# Side-chain replacements in a minibinder against a pyridoxamine 5'-phosphate oxidase domain protein

Target sequence: MTTKRGARRGSPRRHRYRRLPQPDEQRPPDGHLTSRQPLSHEETQVTQPLHAEPLTSRQPGTPWSEAMERLGTADAYWLVTTGADARPHMVPVLAVLVDGTLHFATSGRSSKARNLAINPECVIAANAPSIDVVHGRATKVHRNDRLRDVAHAYAQKYDWHVTARDGALHDADGAPTAGPPPYDAYALTPTSAYGFATSEALSSTRWRRHDECDQ

Starting binder sequence: DDDDDDELYKAFLFFAEAVLEFINEAREKKGKELLTQKEIAEIIFDVLLDYYGDSEDEELRKLLKKMKKRLKQ

Folding the sequences together gives this model.
Amino acid sequence: MTTKRGARRGSPRRHRYRRLPQPDEQRPPDGHLTSRQPLSHEETQVTQPLHAEPLTSRQPGTPWSEAMERLGTADAYWLVTTGADARPHMVPVLAVLVDGTLHFATSGRSSKARNLAINPECVIAANAPSIDVVHGRATKVHRNDRLRDVAHAYAQKYDWHVTARDGALHDADGAPTAGPPPYDAYALTPTSAYGFATSEALSSTRWRRHDECDQ
Amino acid sequence: DDDDDDELYKAFLFFAEAVLEFINEAREKKGKELLTQKEIAEIIFDVLLDYYGDSEDEELRKLLKKMKKRLKQ
């Protein structure tokens, strides 16, 4: 006997993250994420590589550039923020790598947007081969040219189609988890990270800034 | 099977420790009582189980529950 009635009692929330990218037939062929401007000096001076420290003495740590590339390929991420009462808040987000910097978008009315307005420090975790957790600061992206780059990256990675205008992302199509528009986009400036080793050839690694005061 | 579960559990504890450091820094600034590693790990598992609890992926749900049970040992 087929139990079709019983198989449909569960919530289909997992479908929101398993949404596969659709062909990009509707995207204009401006798929290059070339910035007319590199990340500006006022928003991007902290994109310098973090220093890799292996957590075991026998194996090399993963270089930051390799770790960041792998981080960008994760399907989904967990964002940890704090509220005004320092209460932990952990929710899923979708994120994209733009010019070497991780970006994520969230509804401007979300709890995570409220939390980040009070405390921009956050943690993002991904199931990436060499980076599990990144601690950093989430800074809202206001420039429409930068938001167009973010929108393009979201379309390529998740088949999520948004329009950059008026300092935000609008007109969402295909976004299973984002909530109602408009969306704010944030750039994550990492300050430290930890990665779990995925092979015996590499060590679990800590990445942090070259700050002589911390040595 | 059990070896893979051990490595995944270790990776989870590594994640929980990094989150704990972040959260407790914020709590200290607010004068709040610090959380223990076990407390933050339980919060994380509760979020994961809530998020994936309606998943049709039975193996994922079983794995998360098994890992949470190990946390209490």

The target is a pyridoxamine 5'-phosphate oxidase N-terminal domain-containing protein from Micromonosporaceae, and the binder is a helical protein of 73 residues. The site is a largely nonpolar surface formed by target strands, which carry Trp78, Val80, Met90, Val123, Val133 and Tyr194, and by neighboring loops, one running from Thr82 to Pro88. Binder helix 1 lies across this surface, while helix 2 meets target Pro88, Met90 and Trp78.

Every structure and binding outcome described here is a computational prediction, not a measurement. Each trial modifies the parent sequence, meaning the best design so far, and is compared with it.

## 1. F22W

F22W, in helix 1, is computed to be strongly unfavorable. Binder Phe22 sits in a pocket that includes target Val80, Thr82, Glu121, Val123 and His135. With tryptophan there, the binder can no longer be placed reliably, which suggests that the larger ring does not fit. The parent keeps Phe22.

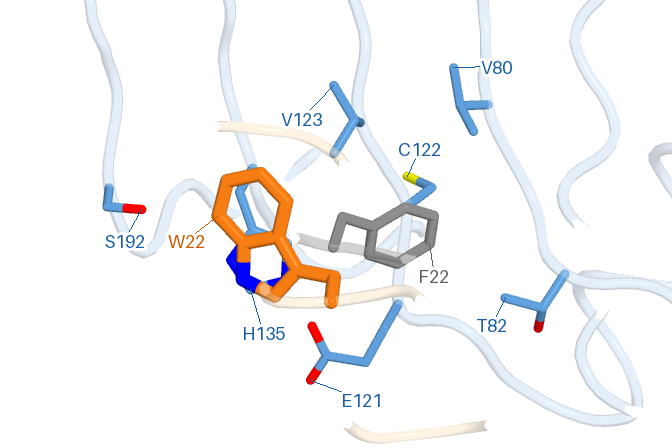
F22W near target Val80, Val123 and His135, with the old side chain in gray, the new one in orange and target residues in blue. In every panel, a dashed line is a polar contact in that particular model; the text goes by what most predictions agree on, which may be fewer bonds.

## 2. F14K

With F14K, also in helix 1, computed binding goes down. Binder Phe14 rests against target Leu55, Tyr194, Gly195 and Phe196, whereas lysine retains only Phe196. The binder moves, and its Phe15 loses target Met90. A flexible, charged side chain probably covers this nonpolar patch less well than a ring, and the replacement is dropped.

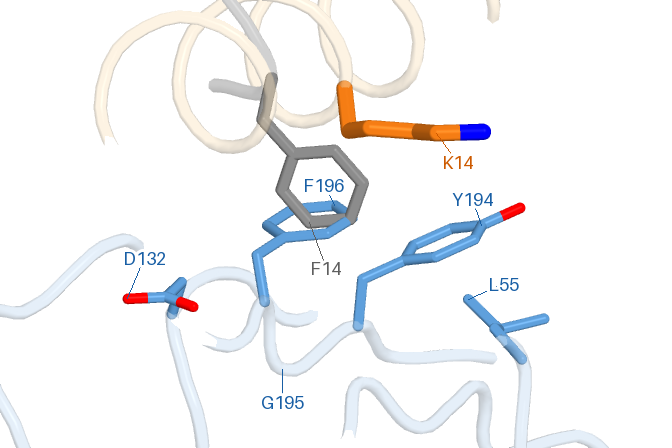
F14K beside target Leu55, Tyr194 and Phe196.

## 3. F15I

F15I sends computed binding sharply down. In the parent, Phe15 reaches from helix 1 to target Met90, Ala125 and Val133; the variant has no dependable binding position. Isoleucine is also hydrophobic, so the length and flat shape of phenylalanine are the likely requirements. Phe15 stays.

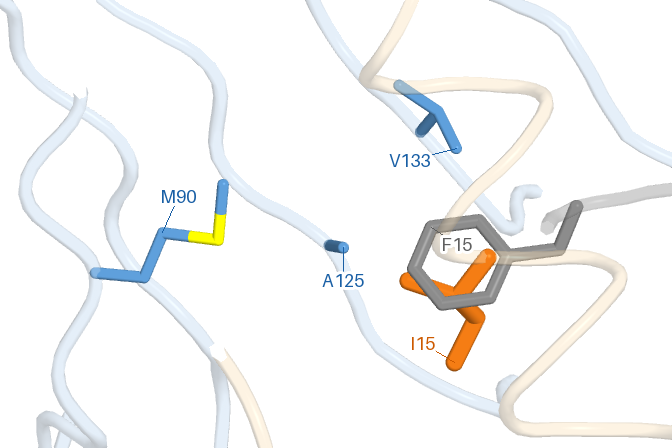
F15I with target Met90, Ala125 and Val133.

## 4. F12K

The helix 1 replacement F12K is computed to be highly unfavorable. Binder Phe12 has no consistent contact with the target here, yet lysine leaves the whole complex uncertain. Direct contacts do not explain this. The ring may support the binder's own fold, or a charge may be poorly tolerated at this spot. The parent is unchanged.

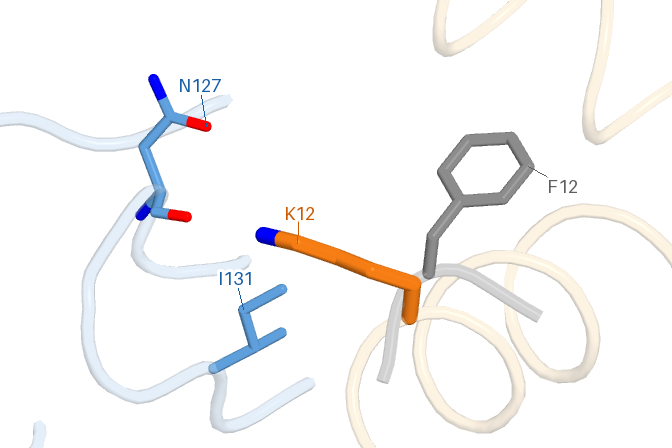
F12K near target Asn127 and Ile131.

## 5. F14Y

Computed binding goes far down with F14Y. Tyrosine adds only a hydroxyl, but the binder shifts and the ring loses target Leu55, Tyr194 and Gly195, keeping Phe196. Binder Lys10 also loses target Phe196. In this parent sequence, the hydroxyl seems to be accommodated at the cost of ring packing, and the replacement is not kept.

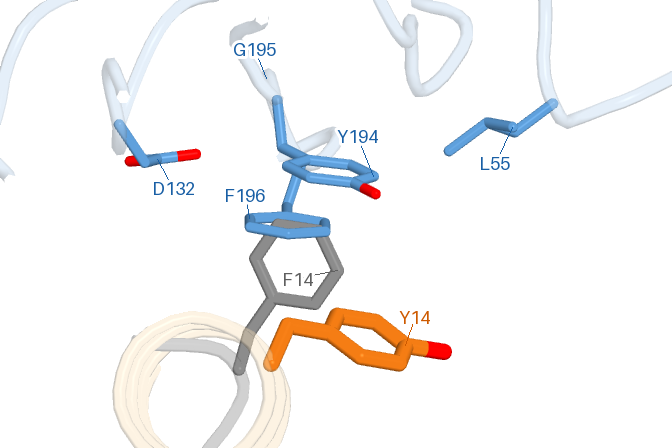
F14Y beside target Leu55, Tyr194, Gly195 and Phe196.

## 6. L35Y

L35Y, in the loop between helices 1 and 2, is computed to be strongly favorable. Leucine only grazes target Pro88, while tyrosine lies against it, a common pairing of an aromatic face with a proline ring.

As the binder resettles, its Ile43 also meets Pro88, its Ala11 reaches target Ile131, and its Arg27 forms a hydrogen bond to the backbone of target Asp85. Binder Ala18 loses target Val133. A better hold on the target loop plausibly explains the gain, and this variant becomes the parent sequence.

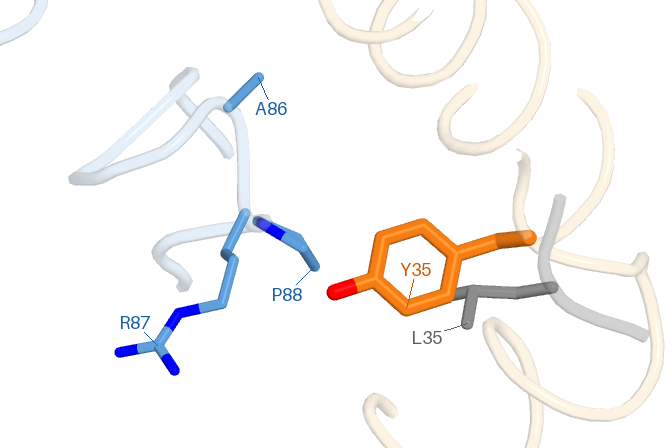
L35Y next to target Ala86, Arg87 and Pro88.

## 7. A26M

A26M, in helix 1, leaves computed binding essentially unchanged. Alanine only brushes the target, while methionine reaches target Thr82 and Glu121. Binder Lys29 gains a salt bridge to Glu121 and binder Lys30 a hydrogen bond to the backbone of target Ala84, but binder Phe22 loses target Thr81. The added contacts may only just repay the cost of ordering flexible side chains. Ala26 remains.

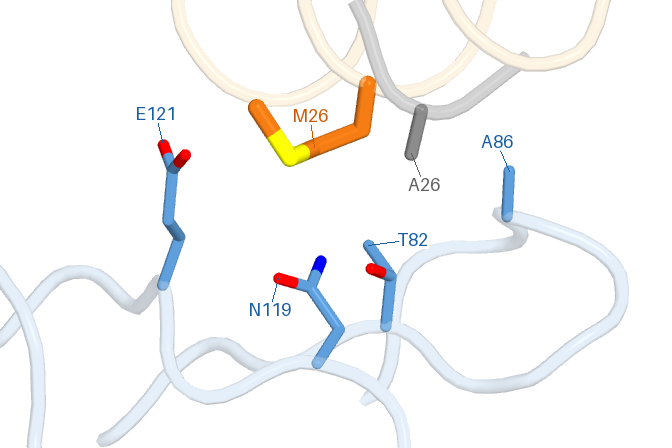
A26M among target Thr82, Ala86, Asn119 and Glu121.

## 8. Y51F+Y52F

The pair Y51F+Y52F is computed to be unfavorable. At the end of helix 2, binder position 51 contacts target Trp78 and Pro92 with either ring. In the following loop, binder Tyr52 forms a hydrogen bond to target Asn127, while Phe52 lacks the hydroxyl and merely skims Trp78. That lost bond is a plausible cause, although the replacements are not tested separately. Both tyrosines stay.

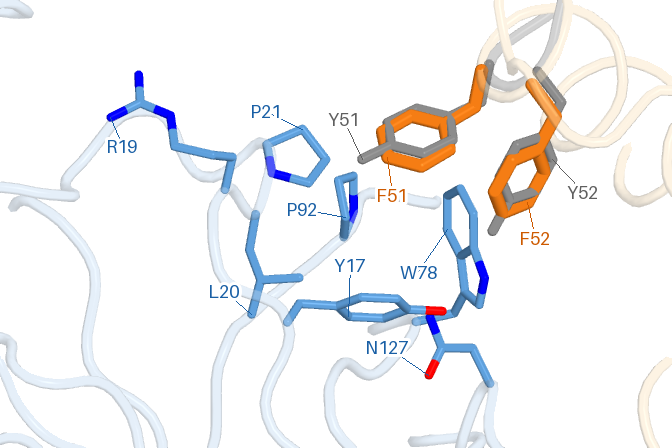
Y51F+Y52F with target Trp78, Pro92 and Asn127.

## 9. R27L

With R27L, late in helix 1, computed binding goes down steeply. Binder Arg27 touches target Ala86 and donates a hydrogen bond to the backbone of target Asp85. A leucine side chain cannot make that bond, and no reliable complex emerges. Arginine, which is retained, probably helps fasten the helix to this target loop.

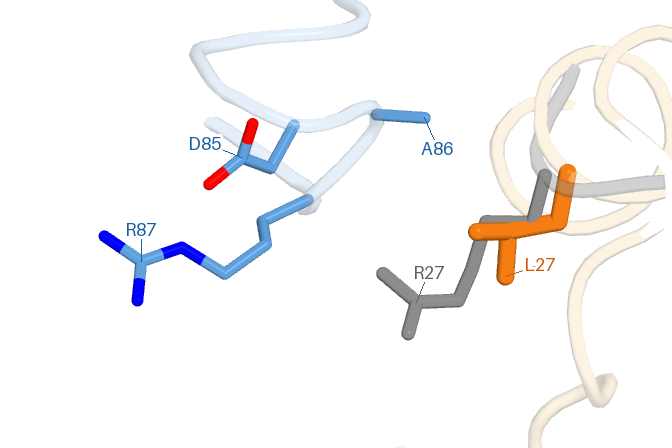
R27L near target Asp85, Ala86 and Arg87, with the variant superimposed on the earlier design's pose.

## 10. V19F

V19F, in the middle of helix 1, is computed to be very unfavorable. Binder Val19 contacts target Val80 and Val123, and phenylalanine adds target Ala125. However, the binder shifts: although its Ala18 gains contacts, its Ala11 loses target Ile131 and Phe196, and its Phe14 loses target Leu55. The extra bulk appears to lever the earlier part of the helix out of place, so Val19 stays.

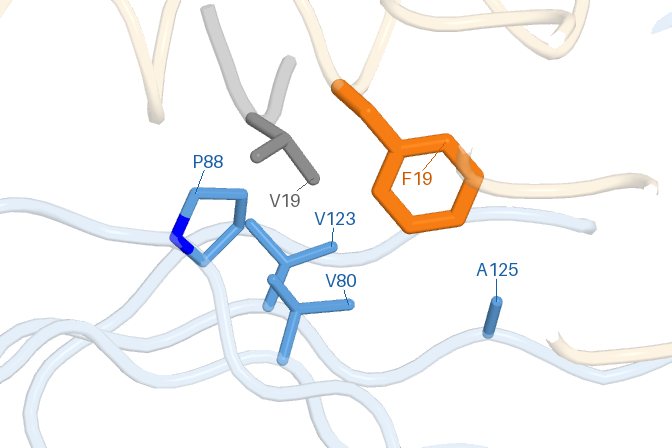
V19F facing target Val80, Val123 and Ala125.

## 11. L48M

Computed binding goes up with L48M, in helix 2. Both side chains contact target Trp78 and Met90, but unbranched methionine may adapt better to their shapes. Elsewhere, binder Arg27 moves its hydrogen bond from the backbone of target Asp85 to that of Ala86, and binder Lys30 reaches target Ala84. The gain could be local or come from this repositioning. Met48 joins Tyr35 in the parent sequence.

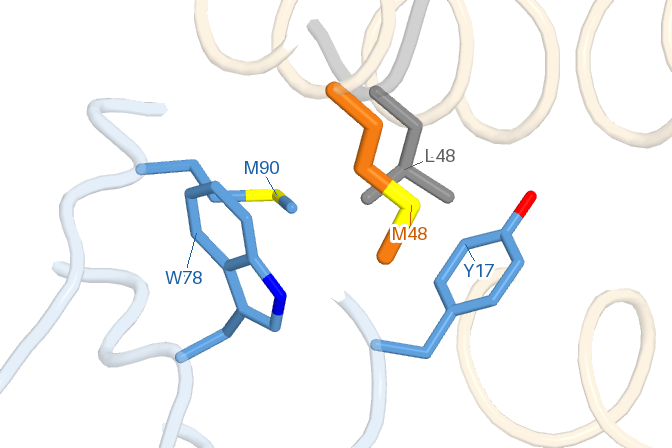
L48M with target Tyr17, Trp78 and Met90.

## 12. F14Y+L71V

F14Y+L71V is computed to be favorable. Binder Tyr14 keeps the contacts that Phe14 now makes with target Leu55 and Tyr194, and binder Lys30 gains a hydrogen bond to the backbone of target Ala84. Position 71, in helix 3, has no persistent target contact before or after.

F14Y alone is strongly unfavorable in trial 5, where the ring loses Leu55 and Tyr194. The difference may come from Val71 or from the Tyr35 and Met48 now in the binder, so neither new replacement can take the credit alone. Both are carried forward.

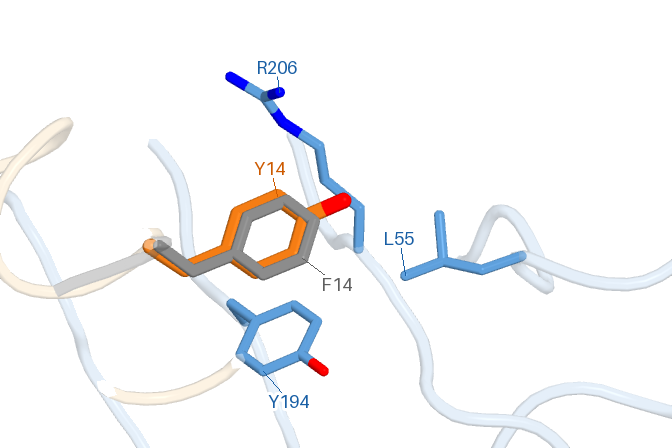
F14Y beside target Leu55, Tyr194 and Arg206.

## 13. F22H

F22H brings computed binding far down. Histidine forms a hydrogen bond to target His135 and still touches target Glu121 and Val123, but gives up Val80, Thr81, Thr82 and Cys122 in the same pocket. The polar bond apparently cannot replace that packing. Together with trial 1, this suggests a pocket matched to phenylalanine in both size and nonpolar character, and Phe22 is kept.

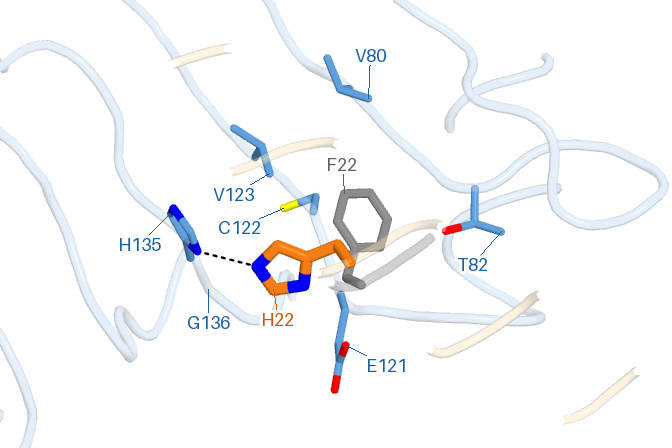
F22H among target Val80, Thr82, Glu121, Val123 and His135.

## 14. E7Y+E42K

For E7Y+E42K, computed binding goes down. Binder Glu7, early in helix 1, lies against target Phe196, whereas tyrosine makes only glancing contact with target Ala197. Position 42, in helix 2, has no regular target partner with either charge. The lost packing or the charge reversal could be responsible, and neither replacement is adopted.

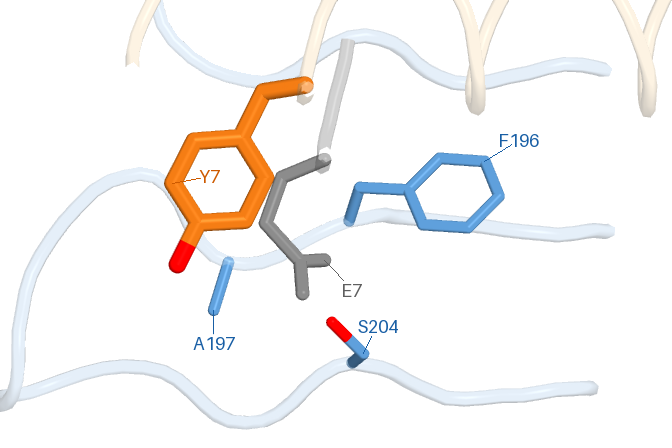
E7Y near target Phe196, Ala197 and Ser204.

## 15. A18F

A18F, in helix 1, is computed to be about neutral. Binder Ala18 touches target Val123, and phenylalanine extends to target Val133, His135, Ser192, Ala193 and Tyr194 as well. There seems to be room for a ring, but the contacts do not explain why filling it brings no benefit. The parent keeps Ala18.

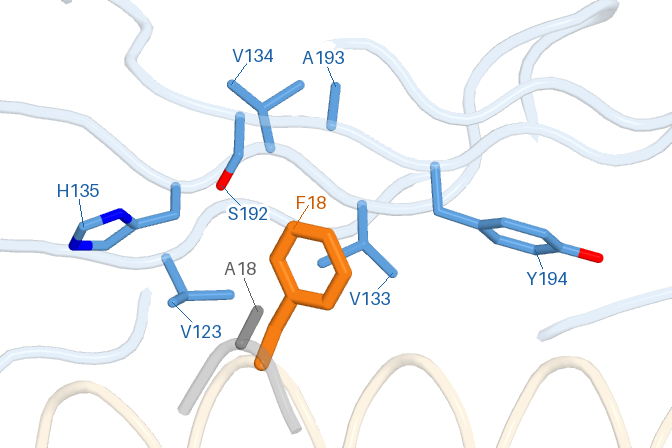
A18F with target Val123, Val133, His135 and Tyr194.

## 16. D4E+F12T

D4E+F12T, both in helix 1, is computed to be strongly unfavorable. Binder position 4 loses its faint contact with target Arg16 and Tyr17. Binder Phe12, which in this parent rests on target Ile131, gives way to a threonine with no stable target contact, and binder Tyr14 loses target Tyr194. Trial 4 makes removal of the Phe12 ring the likelier cause, though D4E may contribute. The pair is discarded.

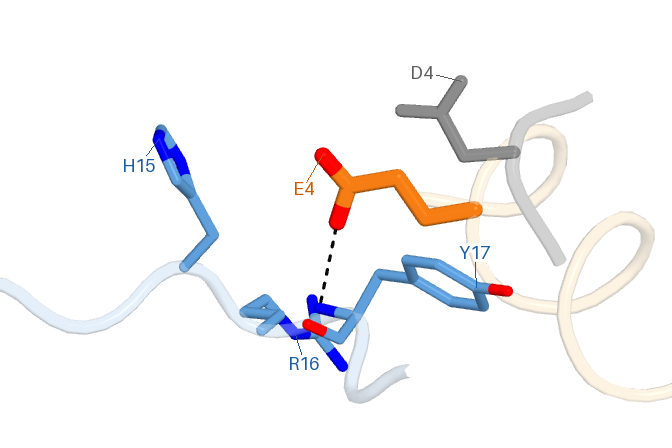
D4E near target His15, Arg16 and Tyr17, with the old binder superimposed on the new pose.

## 17. Y35L

The reversal Y35L takes computed binding sharply down. Leucine still contacts target Pro88, but the binder moves: its Ala18 and Val19 lose target Val123, and its Phe22 loses target His135. In line with trial 6, tyrosine seems to help position the whole binder, beyond simply touching proline. Tyr35 is retained.

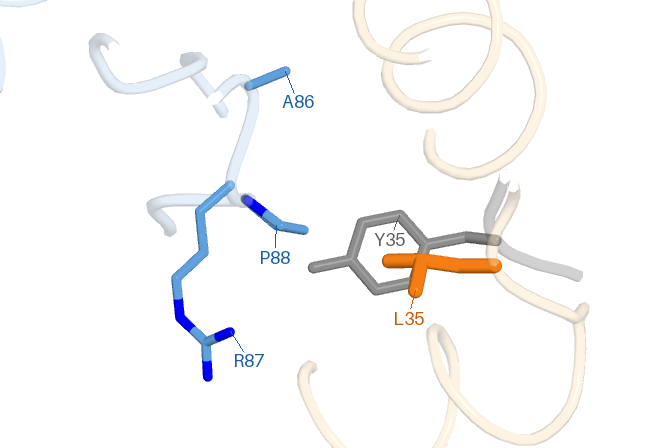
Y35L next to target Ala86, Arg87 and Pro88.

## 18. D57E

D57E, in the loop before helix 3, is computed to be unfavorable. The replacement preserves the charge, and neither side chain makes lasting contact with the target. The binder shifts, but its contacts offer no explanation for the outcome. Asp57 stays.

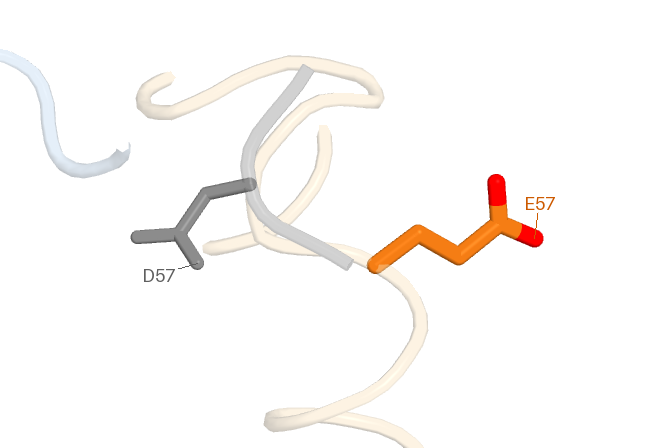
D57E with the old binder superimposed on the new pose and no target residue near enough to draw.

## The final design

The best design is the one from trial 12. It carries F14Y+L35Y+L48M+L71V, its interface is predicted with confidence, and its computed binding is far better than that of the starting binder.

Final binder sequence: DDDDDDELYKAFLYFAEAVLEFINEAREKKGKELYTQKEIAEIIFDVMLDYYGDSEDEELRKLLKKMKKRVKQ

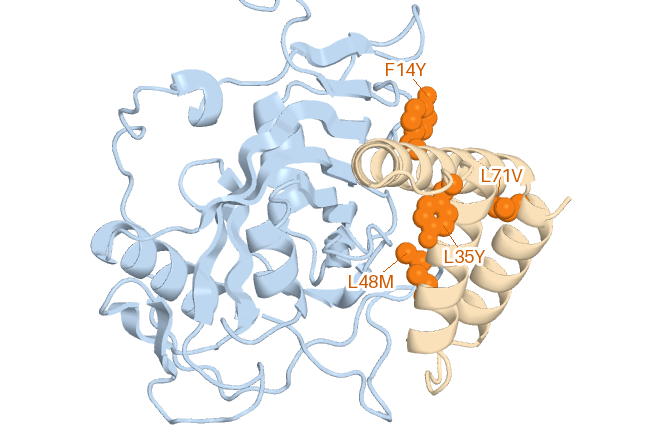
The whole final complex, with the target in pale blue, the binder in pale orange and the side chains that differ from the start as orange spheres.

## What this target wants from a binder

The predictions favor a closely fitted nonpolar face on helix 1: Phe22 in the pocket around target Val80, Val123 and His135, Phe15 over target Met90, Ala125 and Val133, and a small Val19 between them. They also favor Phe12 near target Ile131 and an aromatic ring at position 14 against target Leu55 and Tyr194, with tyrosine succeeding only alongside the other final replacements.

At the target loop, the preferred binder residues are Tyr35, against target Pro88, and Arg27, which bonds to the loop's backbone as binder Lys30 also does. Around target Trp78 and Met90, the predictions favor a flexible, nonpolar Met48 and the binder's Tyr51 and Tyr52 pair, the latter bonded to target Asn127.

They disfavor enlarging binder positions 19 or 22, trading the interface phenylalanines for smaller or charged residues, and replacing Arg27 or Tyr35 with leucine. Extra bulk at positions 18 and 26 is tolerated, but the added contacts bring no clear gain in computed binding.